A glutamate in a surface loop was the most distinctive residue of this site, offering both its backbone and its acidic side chain to a binder. It belonged to the ribosomal processing cysteine protease Prp from a Clostridiales bacterium, and the binder was an antibody Fv. All structures were models, and whether a change strengthened, weakened or preserved binding was decided by computation, not measurement.

Target sequence: MVKVIIFTNRGILRGFSISGHAGSAAAGKDIVCAAVSSAAYLVANTITDVIGIKAQPKVDEATMCLKLTKEKSIKAQVILKGFALHIKELEKAHPKNIKVIYGGVKNA

Starting design: VH: QVQLQESGPGLVKPSETLSVTCTVSGGSVSSSGAIWGWIRQPPGKGLEWIGSISYSGFANYNPSLKSRVTISVDTSKNQFSLKLSSVTAADTAVYYCARTRESNEAALFPNAPGAFVHWGQGTLVTVSS VL: DIQMTQSPSTLSASVGDSVTITCRASQSIDDFLAWYQQKPGKAPKLLIYKASKLESGVPSRFSGSGSGTEFTLTISSLQPDDFATYYCQQHTWRTYTFGQGTKLEIK

In silico complex, binder last:
């Protein structure tokens, strides 16, 4: 199960948190991991290196987290909304492997 | 087991390009989930990360050195290399190559940065004036 | 850039003592921190990864703790072989940053 939290505050997307793994190493599970990780890197790289927002994503083998301040997140709404749409469509295609949750982000 | 060996020039003149090569044995520079790093240490001083390169060829550099550094991979020789241009005496150091811990290929982010586990013995490069 | 600051710069202790070395990050790095030991003339050796996980073959008298911005390496019951220089290192995204080092000397 891959869990995707999309951080939102008053309708503004603030980032995401991704955790878990695609379950067993059975056939078809690698596709889910590849799809989620590819989308996450696209968004993080676009924010940091194409838009040029000063941000520090955090990534290890099982997790990636990107949180933006309110001011920085306003500059990233297009890519974050695209991510939210894309990951929700992946959840529909793989409902046993992906769970998408919208969650609030505390100030700071 | 993966083994790393640096080879370098020993001595480089100021303003020239410093070049060090890391030869990999017991594994492949193309191994997925691997990040290959260059770290240096001036005599009597601390460790400084110079840069790293993923198996796919994407490099990241220390911002303080970025304008002078290039890291590359030669898959046919199973090597990765460091070039540092316009050197001064401040670039005199032991140069280490290193590789991160192996990543589980079934992991969600198998190319995530990690700690450096495999290290070469280091090679001293002196910049003489 | 994430800056890593170690304290103390030098620490004197005797065989059998317990010591703690501190590493601070300029911003949160969660648990994406490693500790290394280095002896003169040798390459660094990984001790701890993910702030608290012991690397294979490292004695259990080494332990790491912390998350966010403050981290500690603790060495209990010091042995003669433990007198060396210790470095912390962050690896949260694309760049790596070492602390400046802590030299552990025999008293």
């Amino acid at each position: 199960m891959v869990k995707v939290i999309i951080f939102t505050n008053r309708g503004i997307l603030r980032g995401f948190s991704i955790s878990g793994h695609a379950g067993s190493a059975a056939a078809g599970k690698d596709i889910v991991c590849a799809a989620v990780s590819s989308a996450a890197y696209l968004v993080a790289n676009t924010i940091t290196d194409v838009i040029g927002i000063k941000a520090q994503p955090k990534v290890d083998e099982a997790t990636m987290c990107l949180k933006l301040t309110k001011e920085k997140s306003i500059k990233a709404q297009v890519i974050l909304k695209g991510f939210a749409l894309h990951i929700k469509e992946l959840e529909k295609a793989h409902p046993k492997n992906i769970k998408v949750i919208y969650g609030g982000v505390k100030n700071a | 087991q993966v083994q790393l060996q640096e080879s370098g020039p020993g001595l480089v003149k100021p303003s020239e390009t410093l070049s060090v090569t890391c030869t990999v044995s017991g594994g492949s520079v193309s191994s997925s989930g691997a990040i290959w790093g260059w770290i240096r240490q001036p005599p009597g001083k601390g460790l400084e990360w110079i840069g790293s390169i993923s198996y796919s060829g994407f490099a990241n550099y220390n911002p303080s050195l970025k304008s002078r550094v290039t890291i590359s991979v030669d898959t046919s020789k199973n090597q990765f290399s460091l070039k540092l241009s316009s050197v001064t005496a401040a670039d005199t150091a032991v140069y280490y190559c290193a590789r991160t811990r192996e990543s589980n290929e079934a992991a969600l982010f198998p190319n995530a940065p990690g700690a450096f586990v495999h290290w070469g013995q280091g090679t001293l490069v002196t910049v003489s004036s | 850039d994430i800056q890593m600051t170690q304290s103390p710069s030098t620490l004197s202790a005797s065989v059998g003592d317990s010591v703690t070395i501190t590493c601070r990050a300029s911003q949160s790095i969660d648990d994406f921190l490693a500790w290394y030991q280095q002896k003169p003339g040798k390459a660094p050796k990984l001790l701890i990864y993910k702030a608290s996980k012991l690397e294979s073959g490292v004695p259990s008298r080494f332990s790491g703790s912390g998350s966010g911005t403050e981290f500690t390496l603790t060495i209990s019951s010091l042995q003669p072989d433990d007198f060396a220089t210790y470095y912390c290192q962050q690896h949260t995204w694309r760049t790596y940053t070492f602390g400046q080092g802590t030299k552990l000397e025999i008293k």

Binder residues are marked HC (heavy chain) or LC (light chain), and unmarked residues are the target's. Numbering is sequential along each chain. Each mutant was built on the best design so far, called the parent.

At the start, HC CDR3 hydrogen-bonded to that glutamate, E61, and set HC L108 and HC F109 against neighboring helix and strand residues. The LC lay along Q56 to D60 and reached the helix bearing Y41, N45 and D49.

## Mutant 1

In HC N104F + HC F109P + LC D30Y, the original asparagine had a backbone hydrogen bond with E61, and the aspartate a salt bridge with K58. The phenylalanine had nestled among I18, S37, Y41, V59 and E61 to M64, bonding backbone to backbone with E61. Modelling indicated severely impaired binding, with no reliable pose. Proline lacks both an aromatic ring and a backbone NH, making it a suspect, though the changes were not separated.

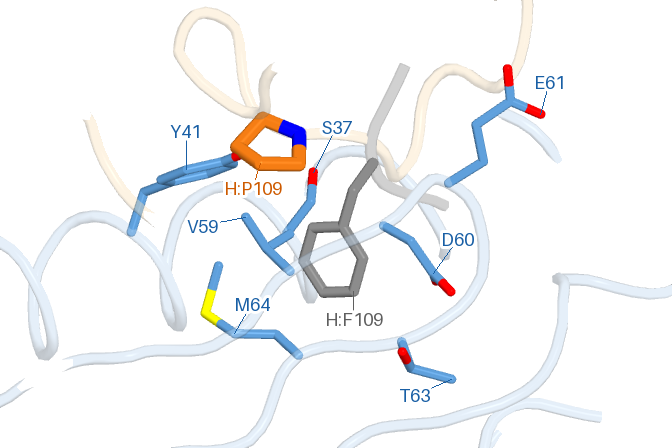
HC F109P laid onto the parent's pose near Y41, E61 and M64, with the old side chain gray, the new one orange and target residues blue. Dashes in these pictures mark polar contacts in a single prediction; the text counts only contacts that most of the models share.

## Mutant 2

HC A106L replaced a CDR3 alanine that had no lasting target contact. Relative to the parent, predicted affinity stayed at baseline. The leucine reached A25, probably too peripheral a contact to matter.

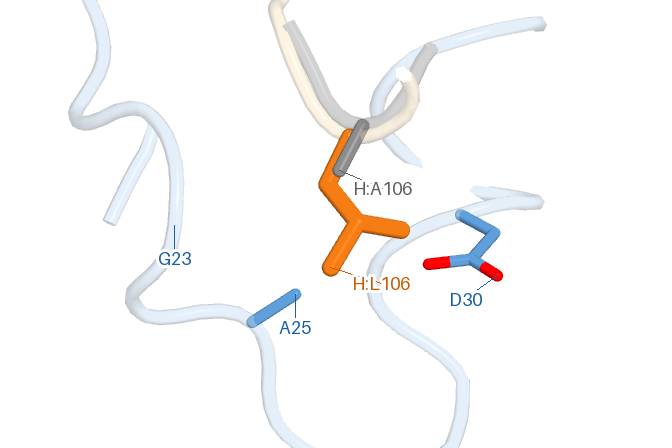
HC A106L with target G23, A25 and D30.

## Mutant 3

HC A107L + HC F109Y + LC S28F altered an alanine resting on E61, the enclosed phenylalanine, and a serine grazing K58. The computed outcome was a large loss of binding. No trustworthy complex emerged. Tyrosine's hydroxyl may have fitted poorly in the largely nonpolar pocket, but either companion could have contributed.

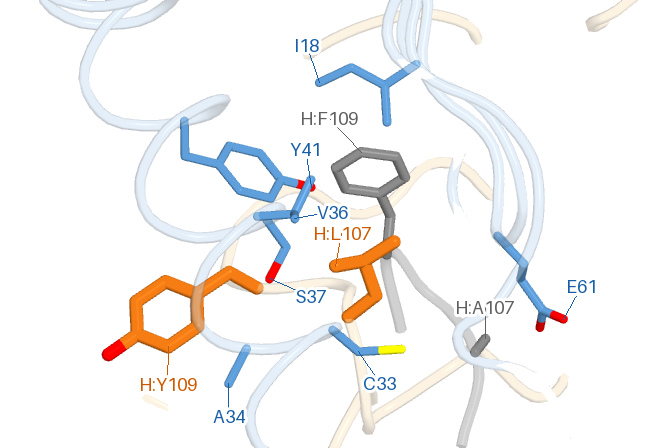
HC F109Y + HC A107L on the parent's pose near I18, S37, Y41 and E61.

## Mutant 4

LC S28G removed the CDR1 side chain that just brushed K58. It was expected to leave affinity intact. Glycine stayed in equally faint contact, suggesting that the serine had added little.

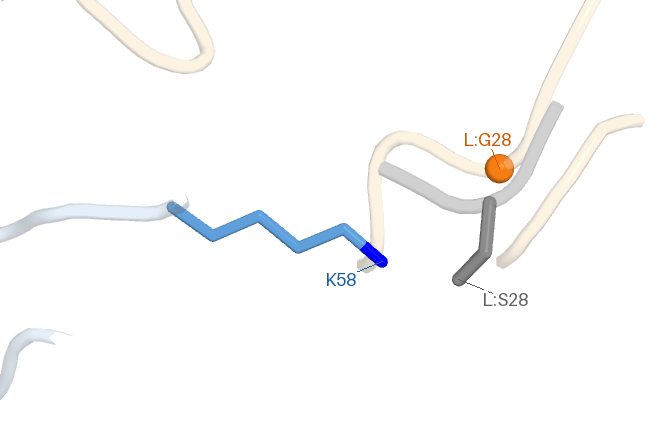
LC S28G beside K58.

## Mutant 5

LC D30Y, now alone, replaced the aspartate that lay against K58 and paired with its charge. The model showed essentially unaltered binding. Tyrosine still leaned on K58 and hydrogen-bonded to the Q56 backbone, while LC T92 lost its backbone bond to V59 and LC W93 its contact with M64. The salt bridge thus appeared replaceable.

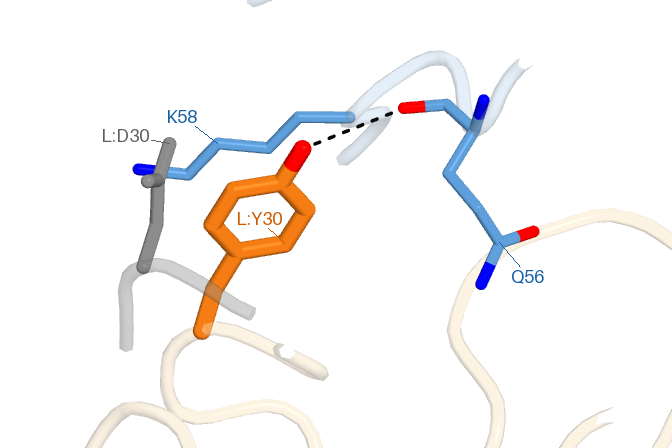
LC D30Y with Q56 and K58.

## Mutant 6

HC N104S + HC L108I + HC F109Y changed three residues with backbone hydrogen bonds to E61. The leucine had also touched V2, S19 and C33, next to the phenylalanine's pocket. Predicted affinity fell far below the parent's, and the binder could not be placed with confidence. Tyrosine was again a suspect, although isoleucine's branch near the backbone might also have distorted the loop.

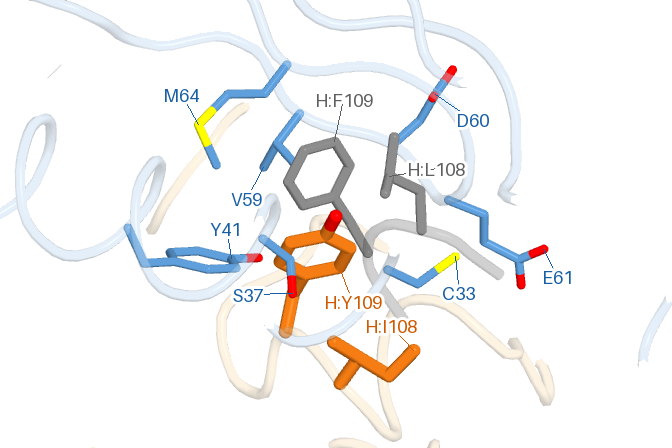
HC F109Y + HC L108I on the parent's pose near C33, Y41, E61 and M64.

## Mutant 7

HC F109V exchanged only the ring lodged between I18, S37, Y41 and M64. The modelled result was a large loss of binding. Valine kept the E61 backbone bond and touched Y41, V59 and E61, but no longer reached I18, S37 or A62 to M64. HC L108 picked up I18, and LC W93 lost M64. Hydrophobicity alone was apparently insufficient without the size and shape to fill the pocket.

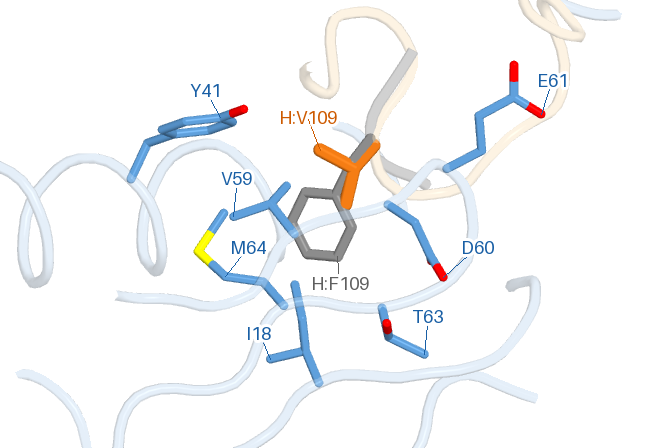
HC F109V with I18, Y41, V59, E61 and M64.

## Mutant 8

LC S28N + LC T92V replaced the serine skimming K58 and a CDR3 threonine hydrogen-bonded to Q56 and, through its backbone, to V59. The pair was expected to preserve affinity. Asparagine remained marginal, while valine lost both bonds and rested on K58. Nonpolar contact with the lysine's long stem may have compensated.

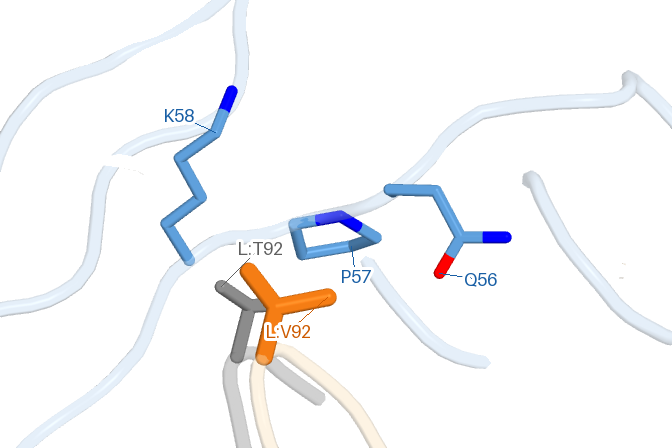
LC T92V with Q56, P57 and K58.

## Mutant 9

HC N104H + HC F109K + LC F32R replaced the asparagine bonded to E61, the pocket phenylalanine, and a CDR1 ring covering K58, V59 and D60. Modelling gave greatly impaired binding and no dependable pose. Burying lysine in a nonpolar pocket or putting arginine beside K58 could each have been costly.

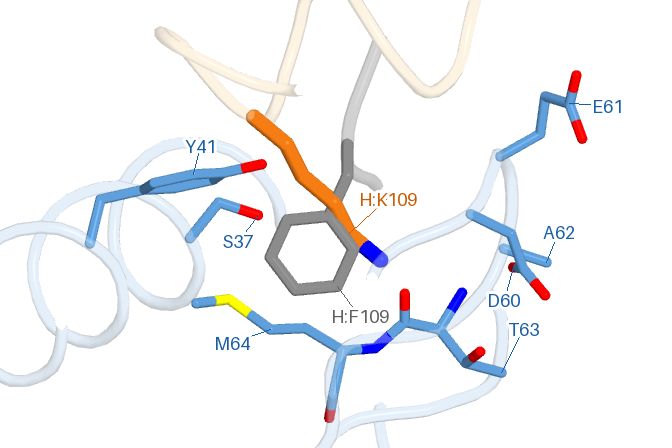
HC F109K with S37, Y41, E61 and M64.

## Mutant 10

HC F109G stripped away the side chain that spanned I18, Y41, V59 and M64. Against the parent, computed affinity dropped steeply. The binder's position became uncertain, probably because the pocket was empty and the loop more flexible. Together with valine, this marked the ring as an anchor.

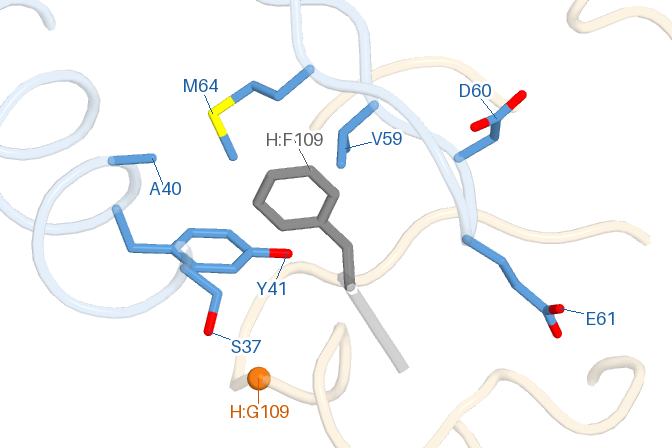
HC F109G on the parent's pose near S37, Y41, V59 and M64.

## Mutant 11

HC N104S, on its own, shortened the residue with a backbone hydrogen bond to E61. The predicted outcome was a gain in binding. That bond persisted, and HC A106 formed a backbone-to-backbone bond with A22, perhaps because serine let the loop settle closer. Mutant 6 had therefore probably suffered from its other changes. This design became the parent.

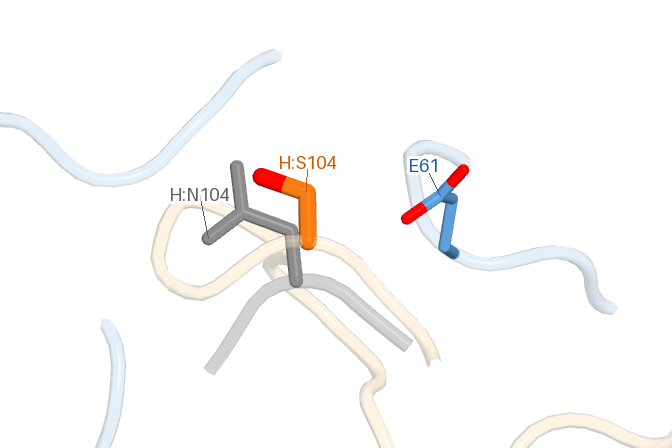
HC N104S beside E61.

## Mutant 12

LC F32W enlarged the ring lying over K58, V59 and D60. It was expected to lower affinity sharply. Tryptophan touched the same residues, while LC T92 lost its backbone bond to V59. Mutants 5 and 8 had tolerated that loss, so the contacts did not explain the drop. The larger ring may simply have crowded the strand.

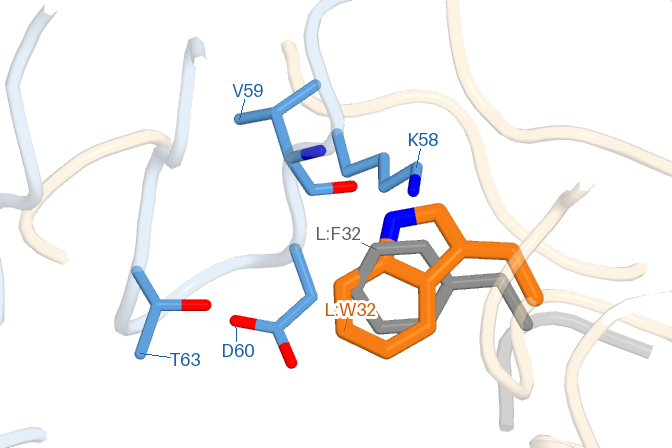
LC F32W with K58, V59, D60 and T63.

## Mutant 13

HC S103G + HC A112M + LC R94N changed a serine now only grazing E61, an alanine against V59 and D60, and an arginine that hydrogen-bonded to N45 and formed a salt bridge with D49. The model showed heavily impaired binding. Glycine still grazed E61, methionine lay on D60 and E61, and asparagine kept only a hydrogen bond to D49. LC W93 gained a bond to T48, but the backbone bonds to A22 and V59 disappeared. Crowding by methionine and the lost charge pair were both plausible causes.

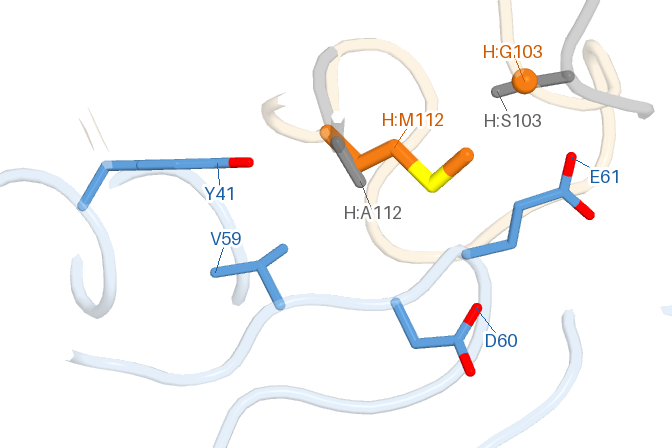
HC A112M + HC S103G with Y41, V59, D60 and E61.

## Mutant 14

HC S103N + HC A106Y + HC N111I replaced residues lightly touching E61 (the serine) and Y41 (the asparagine), plus the alanine bonded to the A22 backbone. Predicted affinity fell below the parent's. The new asparagine pressed on E61, isoleucine on Y41, and tyrosine on A25, A26 and G28, without the A22 bond. The added contact may have come at the expense of the loop's fit.

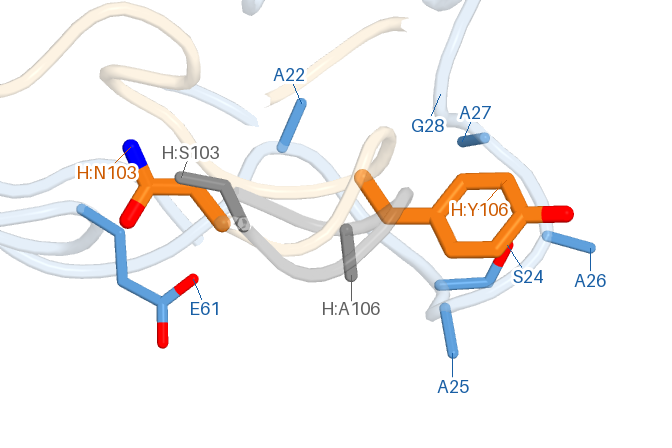
HC A106Y + HC S103N with A22, A25, A26, G28 and E61.

## Mutant 15

HC L108S + HC N111Y + LC R94L altered the leucine that lay on V2 and C33 and bonded to E61, the asparagine at the edge of Y41, and the arginine engaging N45 and D49. The computed outcome was a major loss of binding, with no convincing pose. Giving up both a hydrophobic contact and a salt bridge was a likely reason, though the added tyrosine could not be excluded.

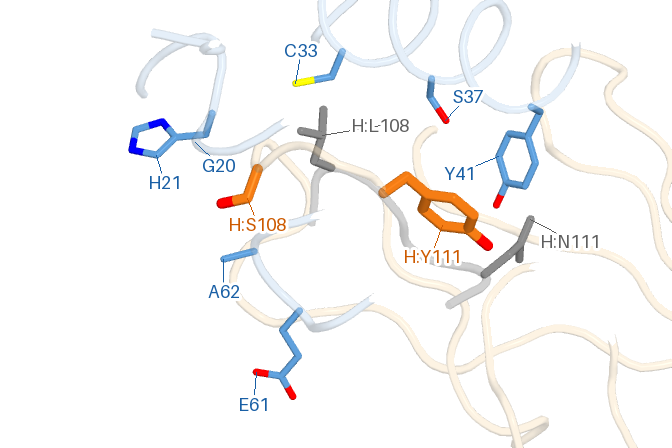
HC L108S + HC N111Y with H21, C33, Y41 and E61.

## Mutant 16

HC A106G + HC G114S changed the alanine bonded to the A22 backbone and a CDR3 glycine with no steady target contact. The pair was expected to raise affinity. The A22 bond survived, and the new serine stayed off the target. HC S104 gained a further hydrogen bond to E61, while HC P113 left V59. Shifting the loop's flexibility may have improved its seating, but neither change could be credited alone. Both were carried forward.

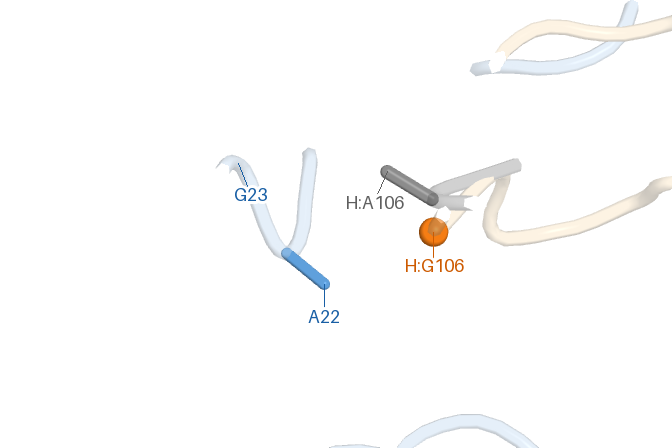
HC A106G with A22 and G23.

## Mutant 17

HC Y55S + HC A115P + LC R94K replaced a CDR2 tyrosine and a CDR3 alanine, neither in steady contact with the target, and the arginine bound to N45 and D49. Modelling indicated improved binding. Lysine retained both the hydrogen bond and the salt bridge, and the HC positions stayed out of contact. The contacts left the gain unexplained, although proline might have stiffened the loop. All three changes were kept.

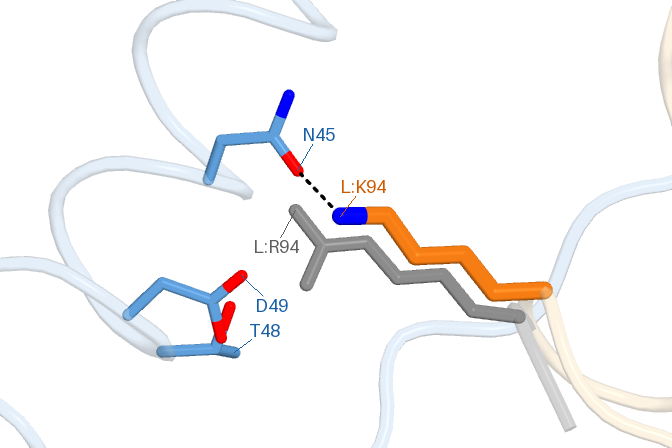
LC R94K with N45, T48 and D49.

## The resulting design

Mutant 17 was the best overall, with a confidently modelled interface and predicted binding far better than at the start. It carried HC Y55S + HC N104S + HC A106G + HC G114S + HC A115P + LC R94K. The A22 bond was not among its final contacts, so that bond's importance remained uncertain.

Final design: VH: QVQLQESGPGLVKPSETLSVTCTVSGGSVSSSGAIWGWIRQPPGKGLEWIGSISSSGFANYNPSLKSRVTISVDTSKNQFSLKLSSVTAADTAVYYCARTRESSEGALFPNAPSPFVHWGQGTLVTVSS VL: DIQMTQSPSTLSASVGDSVTITCRASQSIDDFLAWYQQKPGKAPKLLIYKASKLESGVPSRFSGSGSGTEFTLTISSLQPDDFATYYCQQHTWKTYTFGQGTKLEIK

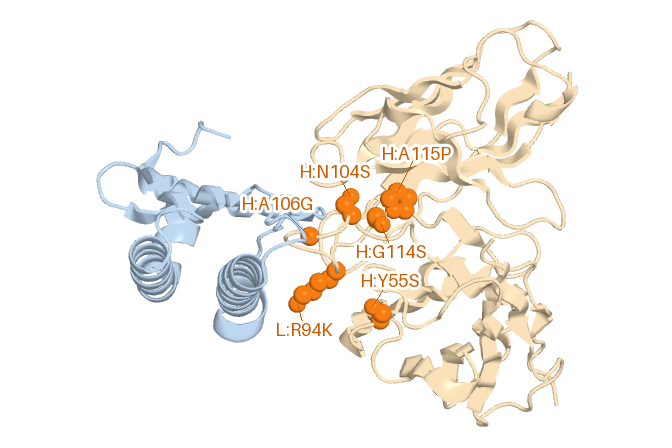
The whole final complex, with the target pale blue, the binder pale orange and side chains that differ from the start as orange spheres.

## What the target wanted

Above all, the predictions favored phenylalanine at HC 109, filling the pocket lined by I18, S37, Y41, V59 and M64. Every mutant that replaced it fared far worse, although only valine and glycine were tested alone. Around it, they favored hydrogen bonds to E61, serine at HC 104, and probably leucine at HC 108 and small residues at HC 106 and HC 112.

On the LC, they favored phenylalanine over tryptophan at position 32 and, less certainly, a positive side chain at 94 facing D49. LC W93 lay against Y41 and V59 but was never varied, while LC 28, 30 and 92 tolerated substitution. The models argued against emptying the pocket, enlarging the ring over K58 to D60, or adding bulk merely to touch more of the target.